Designing a nanobody against a Pseudomonas GAF domain protein

Target, a GAF domain protein from Pseudomonas: MHQPVPPVQYTPPGLDWLELQAINEVEGLSNVLQLVLLLTGLKFAAIGKFNEENWVAYIVNDEMHLGLEPGSTIPNEVAICTKVMQEHTPLIMPRISDDPAYRSHPNVIKFGLQAYISMPIFLINGEFFGTLCATAPYPADVLGNEKTLDSMKLFSRLSGQLLSLNPAHLA

Starting binder, a nanobody: QVQLAESGGGLVQPGGSLRLSCSASGGLFDYMLLGWYRQAPGKQRELVASITDFLYDHTNYADSVKGRFTISRDNVEKRVYLEMNNLKPEDTAVYYCNAKENFKDYWGQGTQVTVSS

The predicted pose of the binder on its target:
């Protein structure tokens, strides 16, 4: 066995190492999304991957019933977070109606979104993966709070670490 | 609403050093893309250096200033700095502080840097 192996870990019966890492990735990412919703009071959170044409939902926690599932796609030209992908800086809108560029955005209007946050996700090799996004149908002043934003930054960093457990994301 | 004010410009001899400072008010300083641009007479404004504070500290420098200039930030004092060493006559320009928040640019009024014998 020549793969790097964390100290003191054992493979459970019936799973190989790659399967165990994939389970830990998904459970960890699901926990990150749950913590995002608990911390912010928002009702939808997702991690999505950008490819050349689309934002693709990788994992979702959807209390708003927006209908996004893992594998769902949004074309880059209509995704709210496309500039996060282009510029590698976050989008933070405690009250979307205060932002002239986004208050008339088609998906903001279609889904009645009133608060939105999106953080870039980088893998451990420094490559951009996608975004950690969350939203609600009401304003969320907590998104203007620096400690909340520091937590969101750490959740995005943790998400990148968890995603990096899956070697398919690393080139 | 974001307001920026530069200081620290001046006249310096070639090979000398200057430190520019920019204070920011309004907005979410810790989550801005911060930078310094410069504009020499008759030229377009160009990026000199930028800094972010997301996941990995990413600094970006124009090739002409790499190794001579250092950008930094102080999140407590809400300031961004440009340390300029080994200055050359070609560095003569008005230097502008820039902040980008939710993809909107905000600019200071600029500070003159002149490198001359």
């Amino acid at each position: 066995m020549h793969q790097p192996v964390p100290p003191v870990q054992y493979t459970p019966p019936g799973l190989d190492w790659l399967e165990l890492q994939a389970i830990n990735e998904v459970e960890g990412l699901s926990n990150v999304l749950q913590l995002v919703l608990l911390l912010t009071g928002l009702k939808f959170a997702a991690i999505g991957k950008f490819n050349e044409e689309n934002w693709v939902a990788y994992i979702v926690n959807d209390e708003m019933h927006l209908g996004l599932e893992p594998g769902s796609t949004i074309p880059n030209e209509v995704a709210i977070c496309t500039k996060v992908m282009q510029e590698h800086t976050p989008l933070i809108m405690p009250r979307i109606s205060d932002d002239p560029a986004y208050r008339s955005h088609p998906n903001v209007i279609k889904f009645g979104l009133q608060a939105y946050i999106s953080m870039p996700i980088f893998l451990i090799n420094g490559e951009f993966f996608g975004t950690l996004c969350a939203t609600a149908p009401y304003p969320a002043d907590v998104l203007g709070n620096e400690k909340t934003l520091d937590s969101m930054k750490l959740f995005s960093r943790l998400s990148g670490q968890l995603l990096s457990l899956n070697p398919a994301h690393l080139a | 609403q974001v307001q920026l004010a530069e200081s620290g410009g001046g006249l310096v001899q070639p090979g000398g050093s200057l430190r520019l400072s920019c204070s920011a008010s309004g907005g979410l300083f810790d989550y801005m893309l911060l930078g310094w641009y410069r504009q020499a007479p008759g030229k377009q404004r160009e990026l000199v250096a930028s800094i972010t504070d997301f996941l990995y500290d990413h600094t970006n420098y124009a090739d002409s200033v790499k190794g001579r200039f250092t950008i930094s930030r102080d999140n407590v004092e809400k300031r961004v700095y440009l340390e300029m060493n080994n200055l050359k006559p070609e560095d003569t320009a008005v230097y502008y502080c820039n902040a980008k928040e939710n993809f909107k640019d905000y600019w200071g009024q600029g500070t003159q840097v002149t490198v001359s014998s």

Residues are numbered sequentially along each chain, not by an antibody scheme. The site centred on a nonpolar stretch of the target, including P90, L91, I92, M119, P120 and F122. One flank carried K83, V84 and E87, and the other a helix bearing E146, L149, D150, K153 and R157. All structures here, and every gain, loss or tie in binding, were computed rather than measured.

Round 1. The interaction made by the D53→L + L55→D + K104→G variant was predicted to be far weaker than that of the starting design. In CDR2, D53 had formed a salt bridge with target K153, and L55 had rested against target F122, K153 and R157, while K104 in CDR3 had no steady partner. The variant could not be placed reliably, so the damage could not be traced to one mutation.

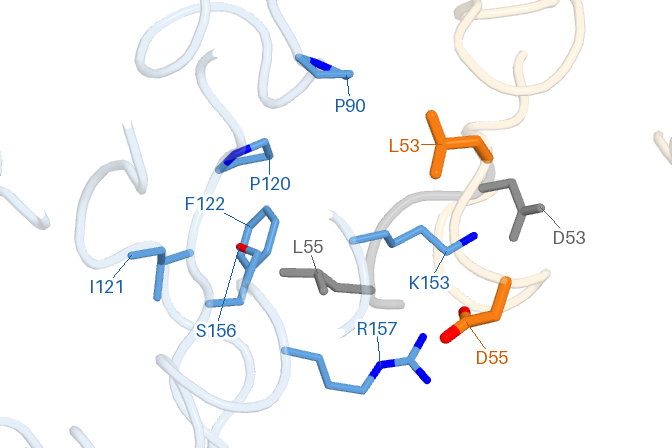
D53→L and L55→D laid onto the earlier pose near target F122, K153 and R157, with old side chains gray, new ones orange and target residues blue. Dashes in these pictures mark polar contacts in a single prediction; the text goes by what most predictions agree on, which may be fewer bonds.

Round 2. With K100→R in CDR3, predicted binding went up. Both side chains formed a salt bridge with target E87, so the contacts did not explain the gain. R100 was carried forward.

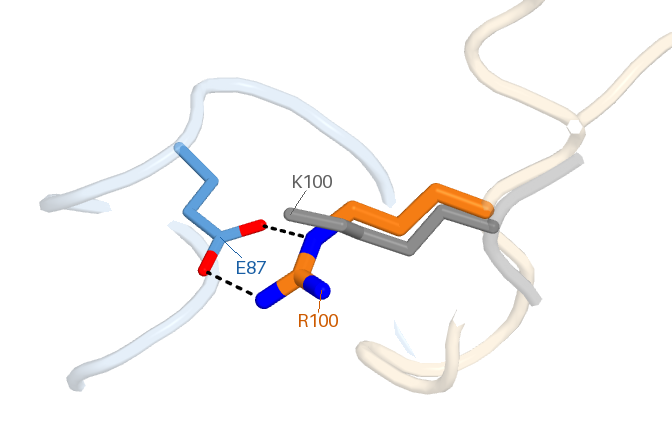
K100→R beside target E87.

Round 3. H58→R in CDR2, compared with the running best, produced tighter predicted binding. Neither residue touched the target steadily, so the effect may have been indirect: binder Y31 gained contact with target M119 and K153, and binder L55 traded target K153 for H88. R58 was kept.

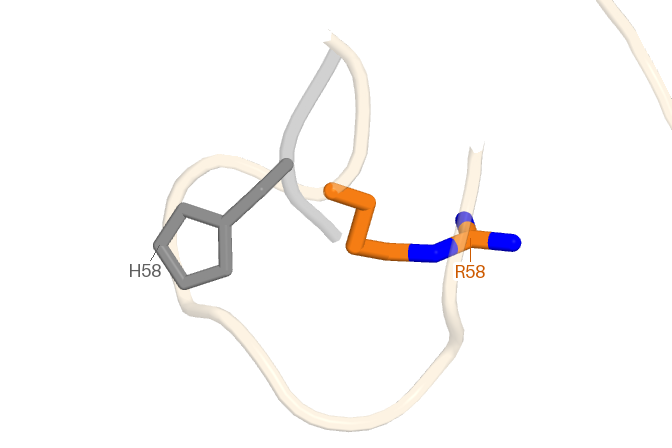
H58→R, with no target residue close enough to be drawn.

Round 4. The modelled interaction of the T52→V variant kept about the strength of the running best. Threonine and valine are similar in size, and both only grazed target T89 from CDR2, which suggested that the hydroxyl mattered little. The mutation was not adopted.

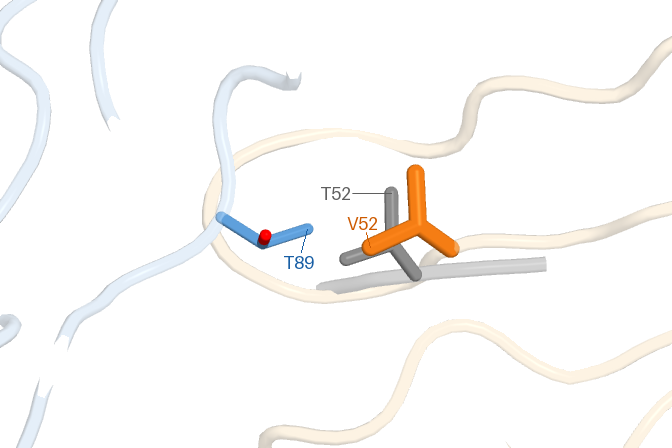
T52→V beside target T89.

Round 5. With Y31→E + F54→I + N102→H, expected binding fell sharply, and no dependable pose emerged. Y31 in CDR1 and F54 in CDR2 had together covered target P90 and M119, while N102 in CDR3 had hydrogen-bonded to the backbone of target I92. A glutamate would seem ill suited to nonpolar surface beside target D150, but any of the three mutations could have contributed.

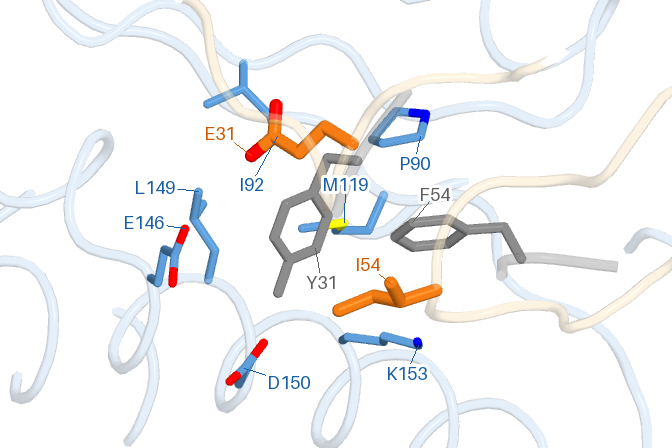
Y31→E and F54→I laid onto the earlier pose near target P90, M119 and D150.

Round 6. F103→Y in CDR3 produced much looser predicted binding than the running best. The phenylalanine had nestled among target K83, V84, E87 and L91. Tyrosine added hydrogen bonds to the backbone of target K83, V84 and T89, but no longer packed against V84. Those bonds apparently did not pay for fitting a hydroxyl into a snug site.

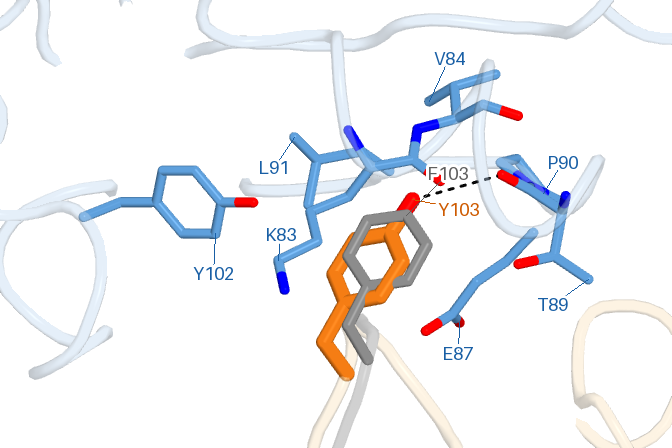
F103→Y among target K83, V84, E87, T89 and L91.

Round 7. The F54→L + R100→I + F103→S variant lost a great deal of predicted strength against the running best. It removed two rings from the interface, along with the charge that paired with target E87. With no trustworthy pose, these losses could not be weighed separately.

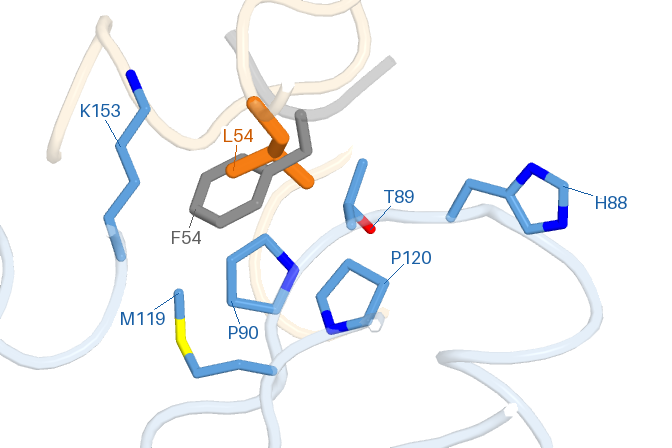
F54→L near target P90, M119, P120 and K153.

Round 8. When F54→Y was made, computed binding went down. The new ring still lay against target P90, P120 and K153, but lost M119. This nonpolar patch seemed to suit a ring without a hydroxyl.

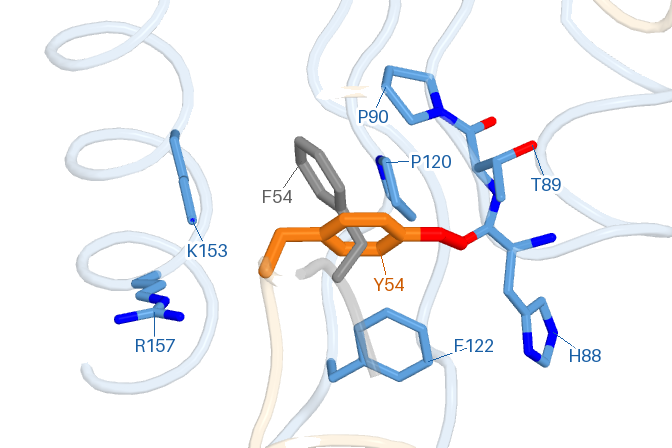
F54→Y near target P90, P120 and K153.

Round 9. L28→R + Y31→F + T52→V produced much tighter predicted binding than the running best. In CDR1, L28 had touched target I92 and L149; arginine retained L149 and formed salt bridges with the acidic pair E146 and D150. F31 gave up the tyrosine's hydrogen bonds but still covered target P90, I92, M119 and L149, while V52 remained marginal.

Binder D30 also escaped the like charge of target D150 and paired with target K153, replacing binder D53 there. Better charge matching was a plausible cause, although neither CDR1 mutation was tested alone. All three were carried forward.

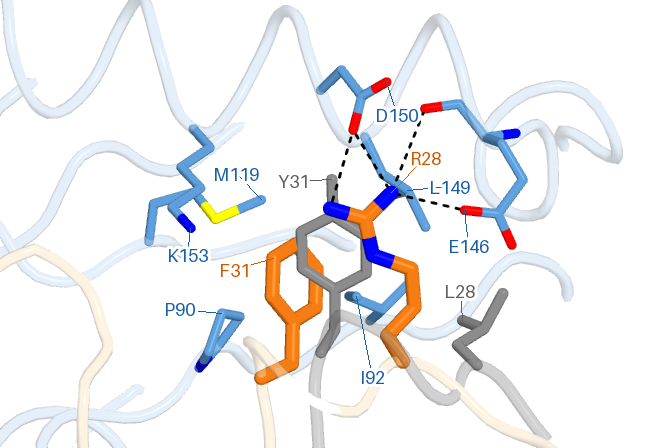
L28→R and Y31→F near target P90, I92, E146, L149 and D150.

Round 10. The Y56→G variant was predicted to hold roughly the strength of the running best. This CDR2 tyrosine had leaned on target F122 and G126, whereas glycine only brushed F122. The ring appeared dispensable, though new contacts from binder V52 and R58 may have compensated. Y56 stayed.

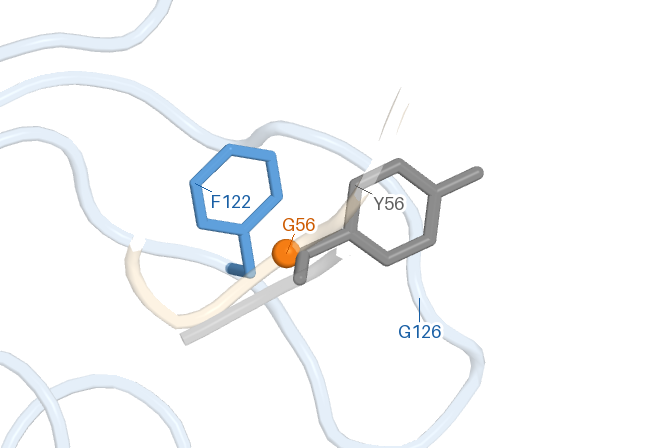
Y56→G beside target F122 and G126.

Round 11. With F103→W, modelled binding dropped. Phenylalanine had been touching target K83, V84, E87, P90 and L91, and tryptophan held on to K83 alone. The larger ring was probably too bulky to settle into the same place.

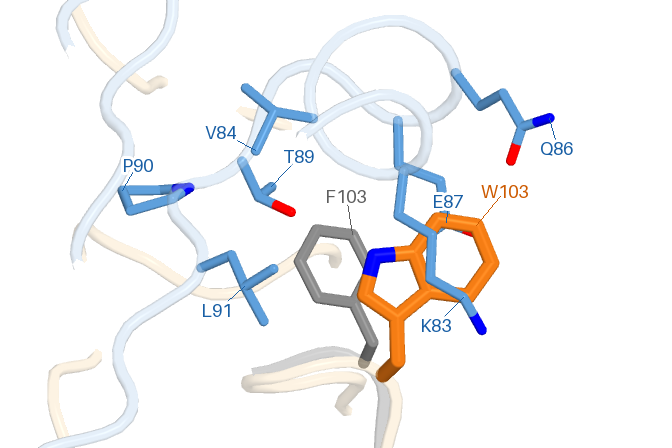
F103→W near target K83, V84, E87, P90 and L91.

Round 12. N102→L produced far looser computed binding than the running best. Leucine still touched target I92 but lost the hydrogen bond to its backbone. A strand's exposed backbone needs a polar partner, which likely explained why a similarly sized hydrocarbon could not replace the amide.

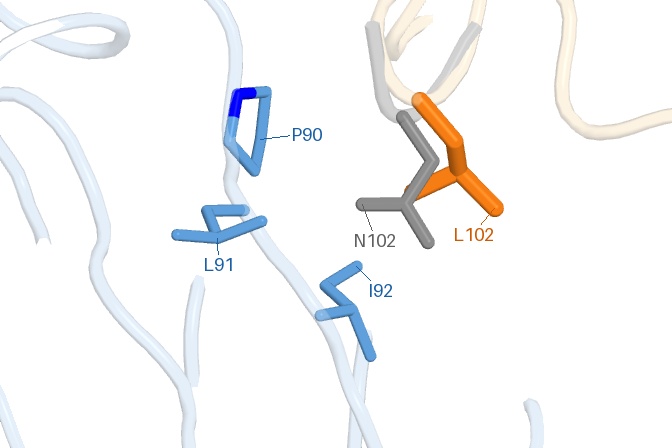
N102→L beside target P90, L91 and I92.

Round 13. The predicted interaction of the L55→E + R58→T + F103→I variant lost strength against the running best. E55 made a salt bridge with target R157 but gave up the leucine's packing against F122, K153 and S156. T58 lost the arginine's hold on target H88, and I103 touched only target K83 and Y102. One new charge pair seemed too little to offset the combined losses.

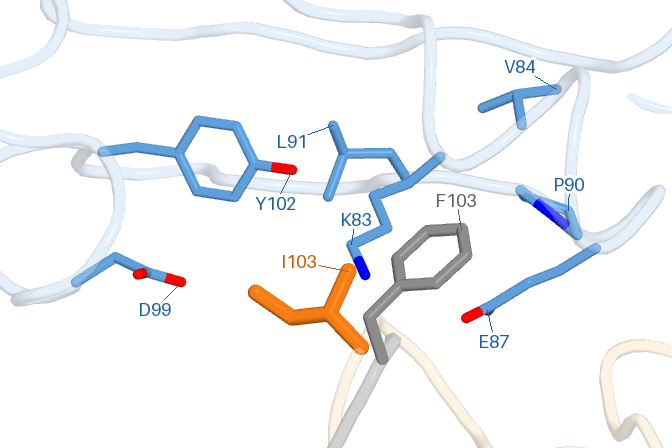
F103→I near target K83, V84, L91 and Y102.

Round 14. With F54→M + Y56→N + F103→I, predicted binding went down steeply. M54 kept target P90 and P120 and reached F122, but lost M119 and K153. N56 made no lasting contact, I103 again missed most of the phenylalanine's partners, and binder L55 came away from the target helix. Since Y56 had looked dispensable, the two lost phenylalanines were the likelier causes.

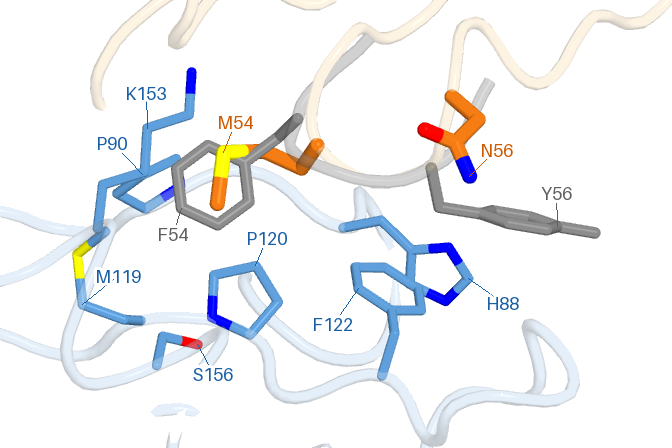
F54→M and Y56→N near target P90, M119, P120 and F122.

Round 15. Y56→V + D57→V + R100→K gave tighter predicted binding than the running best. V56 touched target F122 and G126 just as tyrosine had, and position 57 in CDR2 had no steady partner before or after. K100 preserved the salt bridge to target E87 without the arginine's close approach to the like-charged target K83.

That relief may have helped, but lysine had fared worse in round 2, so neither basic residue was consistently preferred and no single mutation could be credited. All three were kept.

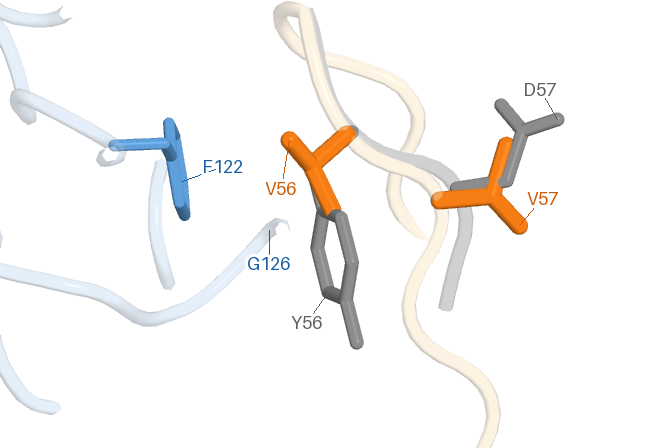
Y56→V and D57→V near target F122 and G126.

Round 16. The M32→L + V56→P + F103→E variant was computed to bind far more weakly than the running best. L32 in CDR1 skimmed target T89 as methionine had, and P56 retained target F122 and G126. E103 touched target K83 and hydrogen-bonded to target Y102, but abandoned V84, E87, P90 and L91. That lost packing was the leading suspect, although proline could also have strained CDR2.

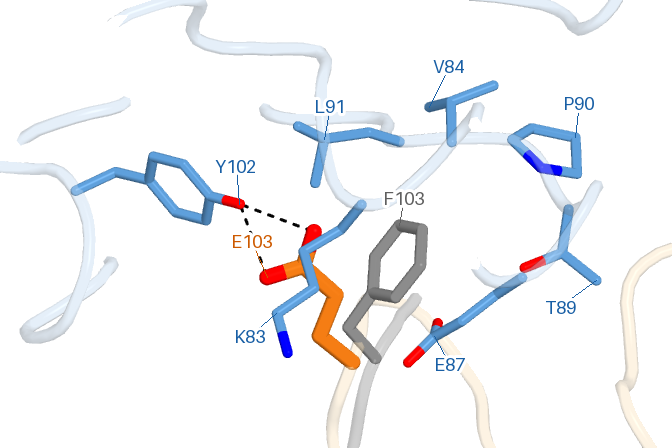
F103→E near target K83, E87, L91 and Y102.

Round 17. With F31→G + F54→V + R58→F, expected binding fell a long way, and the variant had no reliable pose. Both rings covering target P90 and M119 were gone, as was the arginine's hydrogen bond to the backbone of target Q86. Stripping the centre of the interface was a likely, though unisolated, cause.

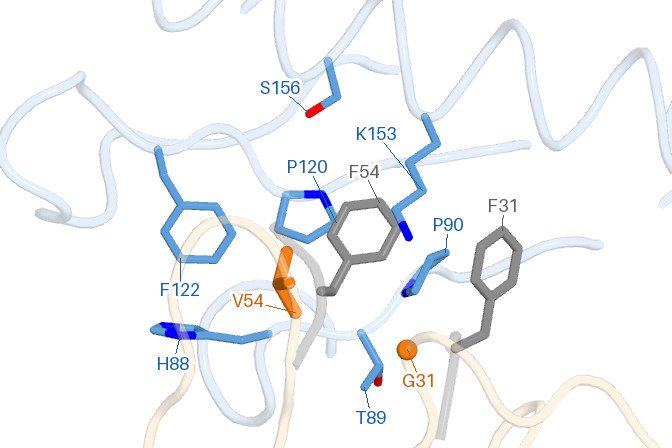
F31→G and F54→V laid onto the earlier pose near target P90, P120 and K153.

The best design overall came from round 15. It carried R28, F31, V52, V56, V57 and R58, with position 100 back at lysine. Its interface was modelled with confidence, and its predicted binding was far stronger than at the start.

Final binder: QVQLAESGGGLVQPGGSLRLSCSASGGRFDFMLLGWYRQAPGKQRELVASIVDFLVVRTNYADSVKGRFTISRDNVEKRVYLEMNNLKPEDTAVYYCNAKENFKDYWGQGTQVTVSS

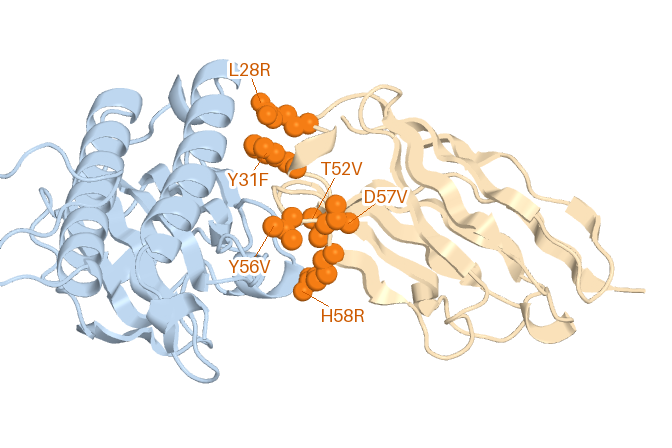
The final complex, with the target pale blue, the binder pale orange and side chains that differ from the start as orange spheres.

Against this target, the predictions favored a nonpolar centre with matched charges around it. Binder F31 and F54 covered the patch around target P90 and M119, L55 lay between target F122 and the helix, and F103 sat among target K83, V84 and L91. Binder position 102 did best with an amide able to bond to the backbone of target I92.

At the rim, the favored design placed arginine at 28 facing target E146 and D150, aspartate at 30 facing target K153, a basic residue at 100 facing target E87, and arginine at 58 near target Q86 and H88. Binder positions 52 and 56 were more forgiving. The predictions argued against adding a hydroxyl to F54 or F103, enlarging F103 or making position 102 hydrophobic. With less certainty, since these mutations came in combinations, they also disfavored shrinking the central rings or putting acids at 31, 55 or 103.